A nanobody against a clostridial ubiquitin-like domain

A glutamine on one strand of our target meets the starting nanobody through both hydrogen bonds and packing. The target is a ubiquitin-like domain-containing protein from Clostridia. All structures and binding effects here are computed, not measured.

The target sequence: METIIVELFVPATSSTFDFQLPSTGRVCDIVNEIIRILEATQQNLQFDKELPVLCDLEHGRSLNPAAFIAQTGIHDGSRLMLI

The starting nanobody, numbered sequentially along its chain: EVQLVESGGGLVQPGGSLRLSCAASDYTLRTYTLGWYRQAPGKGREFVAAITPGGSTEYADSVKGRFTISRDNSKNTVYLQMNSLRAEDTAVYYCAAHRDSAISMVYWGQGTQVTVSS

Structure prediction before any mutation:
Amino acid sequence: METIIVELFVPATSSTFDFQLPSTGRVCDIVNEIIRILEATQQNLQFDKELPVLCDLEHGRSLNPAAFIAQTGIHDGSRLMLI
Amino acid sequence: EVQLVESGGGLVQPGGSLRLSCAASDYTLRTYTLGWYRQAPGKGREFVAAITPGGSTEYADSVKGRFTISRDNSKNTVYLQMNSLRAEDTAVYYCAAHRDSAISMVYWGQGTQVTVSS
């Protein structure tokens, strides 16, 4: 399955991480797994009950959680933020 | 914390060979997919090769038949044997490690320069 690598800024940690993501699937599912990984690897990080918003920093817009990632214009090297 | 250190880069003539090495500081990489990426000046990062914990390999079309990725678990090291080098192979080469899953955090080395010039 083809994958991409993106740069993800997470303000809650004041840190930027690189993530491998699939080029398929829904944004919401990808965000949920990213959250699980961050909570498992980062000390004292917990996201609240509401799904964080994934933003495309290159184009200055948030991504629709229901969209497929292929529809978002996200590509290898994209700079994203999770808020 | 995964720490990766590359070595083996340098200047080589077209048609020549180089062997890159990447060493890790602990054995947790036995369960990681290891890979090589490269970035030429003014261009985006490009996938080169990867090797899974089970030993399966993948190569970019541009390097198939010329480059070979391998791992030595006893030395906790991944290698890239680069043969028949061309000017277009000139780049900084980065070692990468990530868990063998579709979504994972990626760890990088600092990069090693490969220059192919006549």
């Amino acid at each position: 399955m083809e994958t991409i690598i993106v740069e993800l800024f997470v303000p809650a940690t004041s840190s930027t991480f690189d993530f491998q993501l699939p080029s398929t699937g829904r944004v919401c599912d990808i965000v949920n797994e990213i959250i699980r990984i961050l909570e498992a690897t980062q000390q004292n990080l917990q996201f609240d009950k509401e799904l964080p918003v994934l933003c495309d920093l290159e184009h200055g817009r948030s991504l629709n959680p229901a969209a497929f990632i292929a529809q978002t214009g996200i590509h290898d090297g994209s700079r994203l933020m999770l808020i | 914390e995964v720490q990766l250190v590359e070595s083996g880069g340098g200047l080589v003539q077209p048609g020549g060979s180089l062997r890159l090495s990447c060493a890790a500081s602990d054995y947790t990489l036995r369960t990681y997919t290891l890979g090589w990426y490269r970035q030429a000046p003014g261009k985006g990062r490009e996938f080169v090769a990867a090797i899974t914990p089970g030993g399966s390999t993948e190569y970019a079309d541009s390097v198939k038949g010329r480059f070979t990725i391998s791992r030595d678990n006893s030395k906790n090291t991944v290698y890239l044997q680069m043969n028949s080098l061309r000017a277009e192979d000139t780049a900084v080469y980065y070692c990468a490690a990530h868990r063998d899953s579709a979504i994972s955090m990626v760890y990088w080395g600092q990069g090693t320069q490969v220059t192919v010039s006549s």

That glutamine is target Gln20. In the binder's CDR3 loop, His98 and the backbone of Ser101 hydrogen-bond to it, while Ser104 and Val106 pair backbone to backbone with target Gln20 and Asp18, respectively. Binder Ile103 rests against target Pro22 and the helix residues Ile30 and Glu33, and binder Met105 covers target Phe17 and Phe19. From the framework, Tyr37 and Trp108 contact target Ile5. This is our working design until a variant beats it.

If H98L+I103A+S104F goes into the binder, is the modelled complex more or less stable? Much less stable. The edits remove the histidine that bonds to target Gln20, shorten the side chain facing the helix and add a ring where the backbones pair. No reliable pose emerges, so we cannot say which matters most.

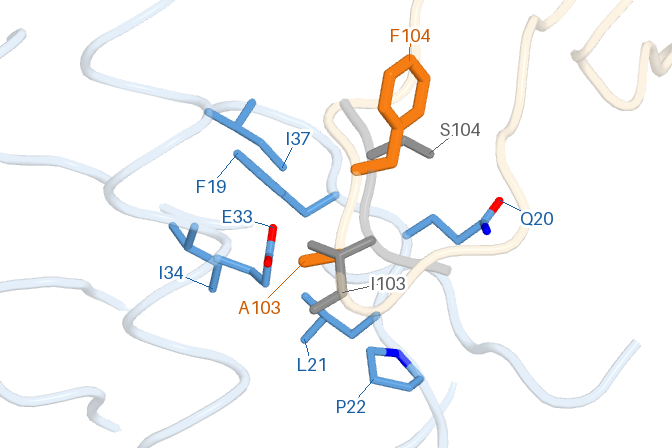
Binder edits I103A+S104F near target Gln20, Pro22 and Glu33, with old side chains gray, new ones orange and target residues blue. Throughout, dashed lines are the polar contacts of just the one model drawn; the discussion ignores those that don't recur across predictions.

Assume H98N+S104I+M105F is introduced. Is binding predicted to drop? Yes, steeply. A branched side chain replaces the small serine opposite target Gln20, and a rigid ring replaces the flexible methionine over target Phe17 and Phe19. Crowding is plausible, but the new contacts are uncertain.

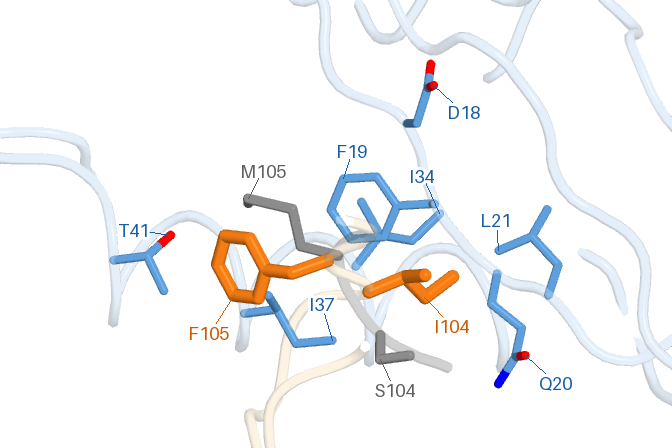
S104I+M105F, laid onto the earlier design's pose, near target Phe19, Gln20 and Ile37.

How does A102S+I103F+S104H change predicted binding? It erodes it badly. Binder Ala102 only grazes the target, whereas Ile103 and Ser104 supply packing and backbone pairing. Larger rings may not fit there, though the variant has no dependable pose to check.

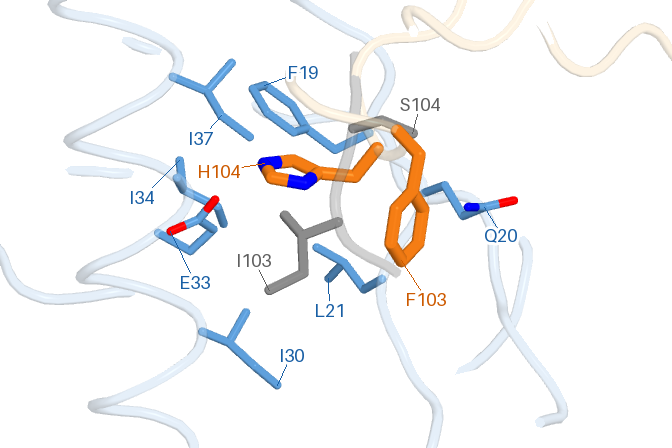
I103F+S104H, overlaid on the earlier design's pose, near target Gln20, Ile30 and Glu33.

Does the H98K+A102P+S104A variant hold the target as well as before? Yes, and it is predicted to hold better. Binder Lys98 lies against target Gln20 without histidine's hydrogen bond, Ala104 preserves the backbone pairing, and Met105 now reaches target Ile37. Binder Pro102 touches as lightly as alanine does, but may stiffen the loop. All three edits enter the working design, their separate contributions unknown.

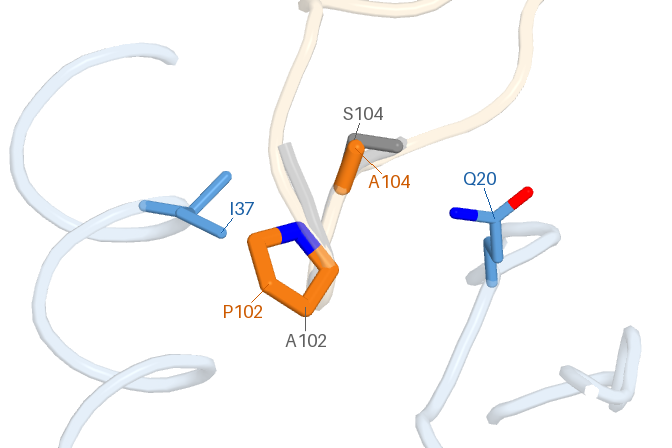
A102P+S104A beside target Gln20 and Ile37.

Is the K98L+Y107R variant a poorer binder than the working design? Yes, far poorer in the prediction. Leucine puts a purely nonpolar side chain where lysine meets the polar target Gln20, and arginine adds charge where tyrosine skims target Thr41. With no trustworthy placement, the cause stays open.

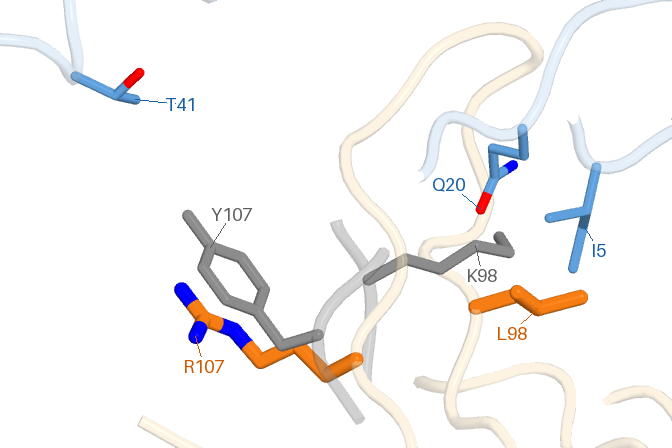
K98L+Y107R with target Ile5, Gln20 and Thr41.

If we swap in K98T+A104S+M105F, does the binder hold on any differently? Yes, its predicted hold weakens greatly. Binder Thr98 and Ser104 maintain the contacts with target Gln20. Binder Phe105 keeps methionine's partners and adds target Leu38 and Thr41, while binder Pro102 gains target Met1 and Pro22. More contact, then, need not mean a better fit; perhaps the ring is too bulky between strand and helix.

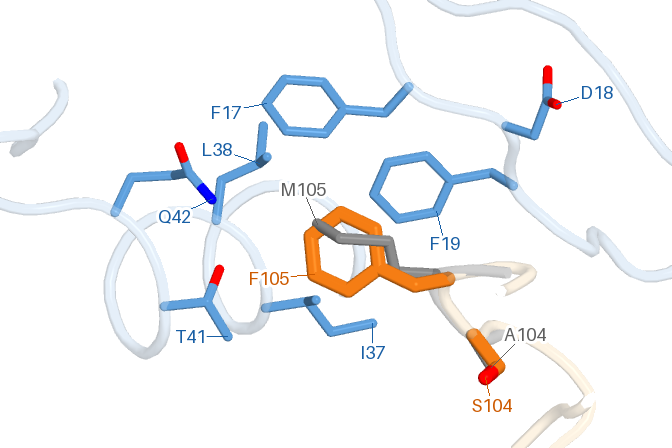
A104S+M105F among target Phe17, Phe19, Ile37 and Leu38.

If R99F+A104S+M105I goes in, is the modelled complex more or less stable? More stable. Binder Arg99 has no lasting target contact, but Phe99 settles against target Ile37, as binder Ile103 now does too. Binder Ile105 keeps target Phe19 and Ile37 and trades Phe17 for Thr41, while the restored serine retains the backbone pairing. Better nonpolar cover of the helix is a likely explanation. We carry all three edits forward.

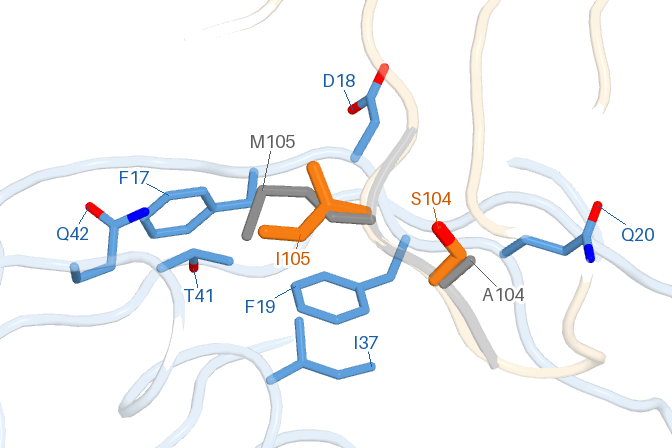
A104S+M105I near target Phe19, Gln20, Ile37 and Thr41.

Assume S101H+P102T+S104D is introduced. Is binding predicted to drop? Yes, sharply. Binder positions 101 and 104 keep their backbone bonds to target Gln20, but Thr102 meets target Met1 instead of bonding to Gln20 as the proline's backbone does in the working design. Binder Phe99, Ile105 and Val106 lose target Ile37, Thr41 and Phe19, respectively, suggesting a shifted loop.

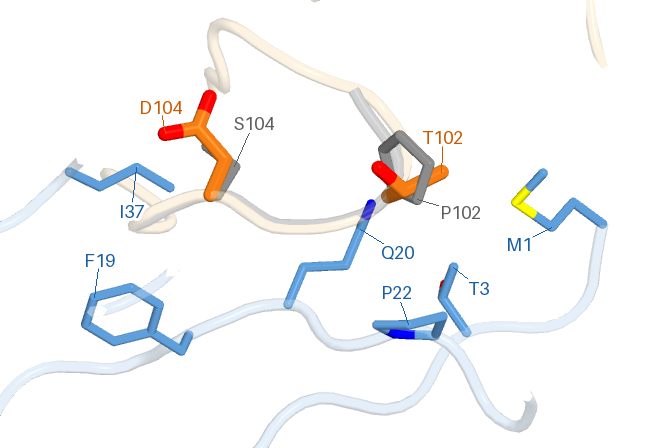
P102T+S104D near target Met1, Gln20 and Pro22.

How does L34M+K98T change predicted binding? It boosts it. Binder Thr98 still packs against target Gln20, though without the hydrogen bond that lysine makes in the current working design. Binder position 34, in CDR1, has no steady target contact before or after. The contacts do not explain the gain, and both edits join the working design.

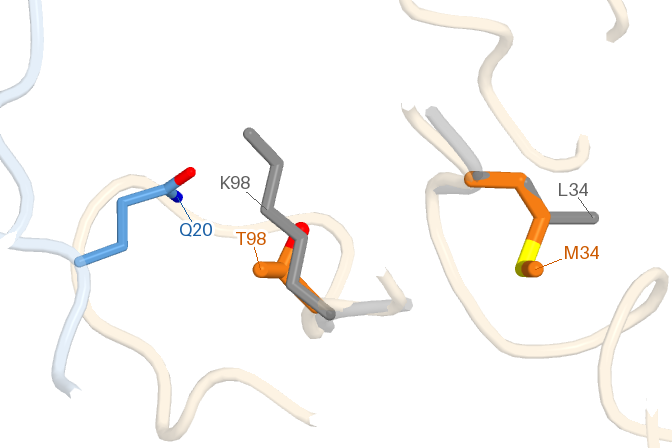
L34M+K98T with target Gln20.

Does the I103W+S104N variant hold the target as well as before? No, it is predicted to hold far less well. Binder Ile103 nestles among target Pro22, Ile30, Glu33 and Ile37, where tryptophan may be too large. Asparagine also enlarges the residue paired with target Gln20. No convincing bound arrangement results.

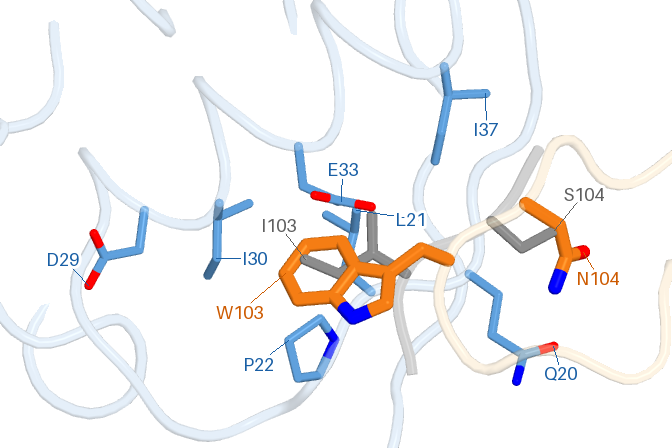
I103W+S104N near target Gln20, Pro22, Ile30 and Glu33.

Is the P102D+I105L variant a poorer binder than the working design? Yes, by a wide predicted margin. Binder Asp102 keeps proline's contacts with target Met1 and Pro22. Binder Leu105 keeps isoleucine's current partners, target Phe17, Phe19 and Ile37, and adds Thr41. Yet binder Phe99 leaves target Ile37, perhaps because the loop is looser or the branching differs.

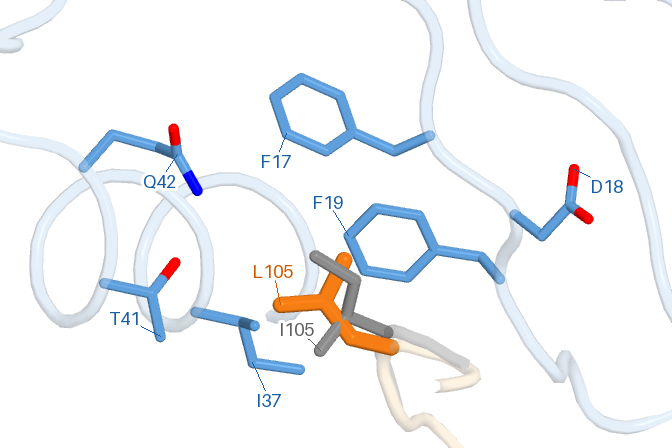
I105L among target Phe17, Phe19, Ile37 and Thr41.

If we swap in T98N+P102L, does the binder hold on any differently? Yes, it is expected to lose much of its hold. Binder Asn98 exchanges packing for a hydrogen bond to target Gln20, and binder Leu102 keeps target Pro22 but loses Met1. Binder Ile103 gains target Phe19, but Phe99 again parts from the target's helix. The new contacts apparently cannot compensate.

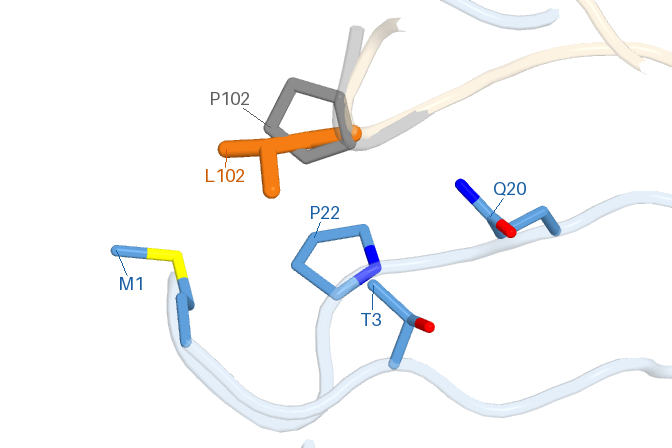
P102L beside target Met1, Gln20 and Pro22.

If T98I+S101I+P102D goes in, is the modelled complex more or less stable? Far less stable. Both isoleucines preserve the contacts with target Gln20, but binder Asp102 merely brushes target Met1 and Pro22. Binder Asp100 gains a backbone bond to target Gln20 and binder Ile103 reaches target Phe19, while Phe99 loses target Ile37. Removing the proline may again let the loop rearrange.

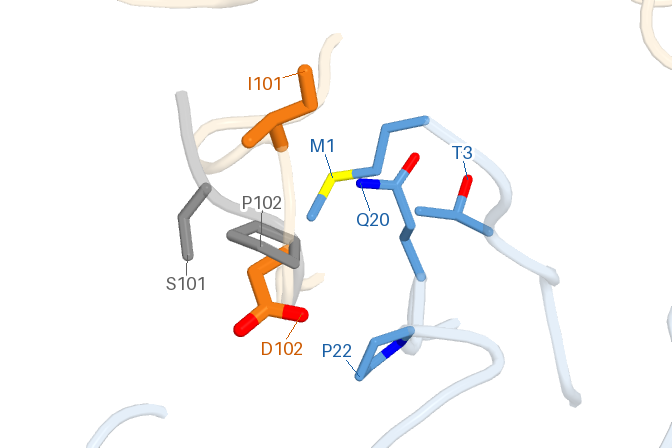
S101I+P102D near target Met1, Thr3, Gln20 and Pro22.

Assume S104L+I105M is introduced. Is binding predicted to drop? Yes, heavily, and the binder can no longer be placed with confidence. Methionine covers target Phe17 and Phe19 in earlier designs, so suspicion falls more on the leucine opposite target Gln20, though neither edit is tested alone.

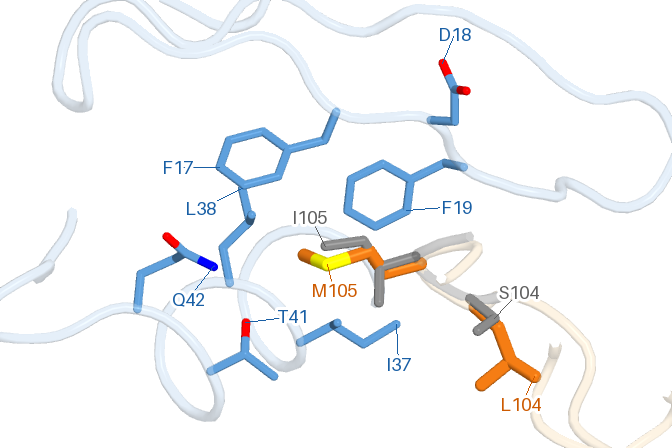
S104L+I105M near target Phe17, Phe19 and Ile37.

How does P102I+S104Q change predicted binding? It erodes it severely. Binder Ile102 gives up target Met1 and Pro22 for a backbone bond to Gln20, and binder Gln104 adds packing to its pairing with that glutamine. This may displace neighbours: binder Thr98 and Ser101 lose their contacts with target Gln20, and framework Tyr37 loses target Ile5.

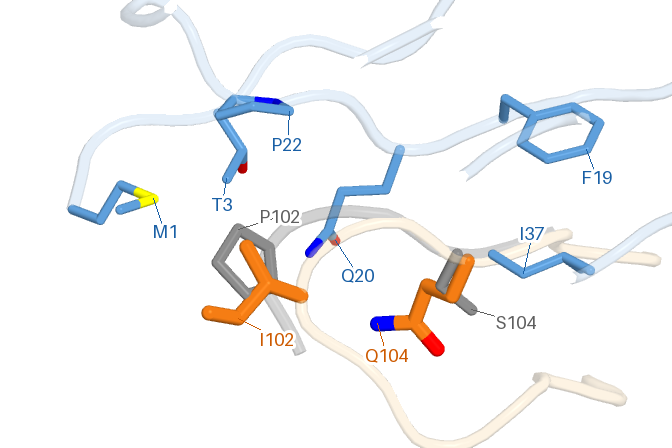
P102I+S104Q beside target Met1, Gln20 and Pro22.

Does the T98L+P102M+S104L variant hold the target as well as before? No, its computed hold is far weaker. Larger nonpolar side chains replace two small polar residues at target Gln20, and flexible methionine replaces the proline against target Met1 and Pro22. The pose is too uncertain to reveal new contacts.

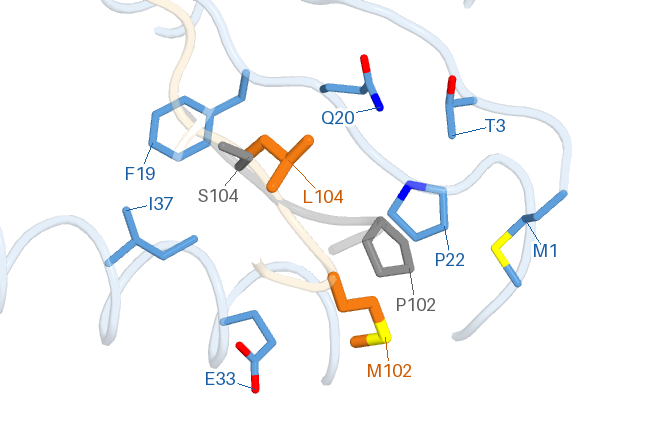
P102M+S104L near target Met1, Phe19, Gln20 and Pro22.

The best design is therefore the one reached with L34M+K98T. Relative to the start it carries L34M+H98T+R99F+A102P+M105I, and it is predicted to bind far better, with a confidently modelled interface.

Its sequence: EVQLVESGGGLVQPGGSLRLSCAASDYTLRTYTMGWYRQAPGKGREFVAAITPGGSTEYADSVKGRFTISRDNSKNTVYLQMNSLRAEDTAVYYCAATFDSPISIVYWGQGTQVTVSS

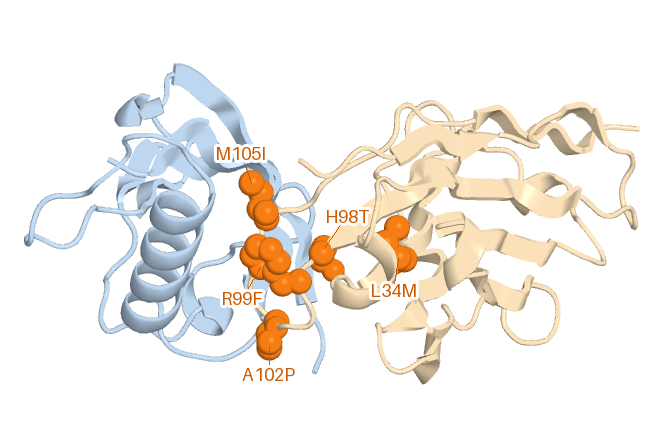
The final complex, with the target pale blue, the binder pale orange and side chains that differ from the start as orange spheres.

What, then, does this target want? The predictions favor a CDR3 that pairs with the target's strand, Ser104 opposite target Gln20 and Val106 opposite target Asp18. Binder Thr98 and the Ser101 backbone also engage target Gln20. Framework Tyr37, Arg45 and Trp108 gather around target Ile5, with the arginine forming a salt bridge and the tryptophan a hydrogen bond to target Asp18.

They also favor well-fitted nonpolar side chains on the binder: phenylalanine at 99 against target Ile37, isoleucine at 103 against the helix, isoleucine at 105 over target Phe17 and Phe19, and proline at 102 beside target Met1 and Pro22. Because the edits come in groups, each preference is an inference. Still, the predictions argue against anything larger than serine or alanine at binder position 104, aromatic rings at 103 or 105, leucine at 98, and replacing the proline at 102.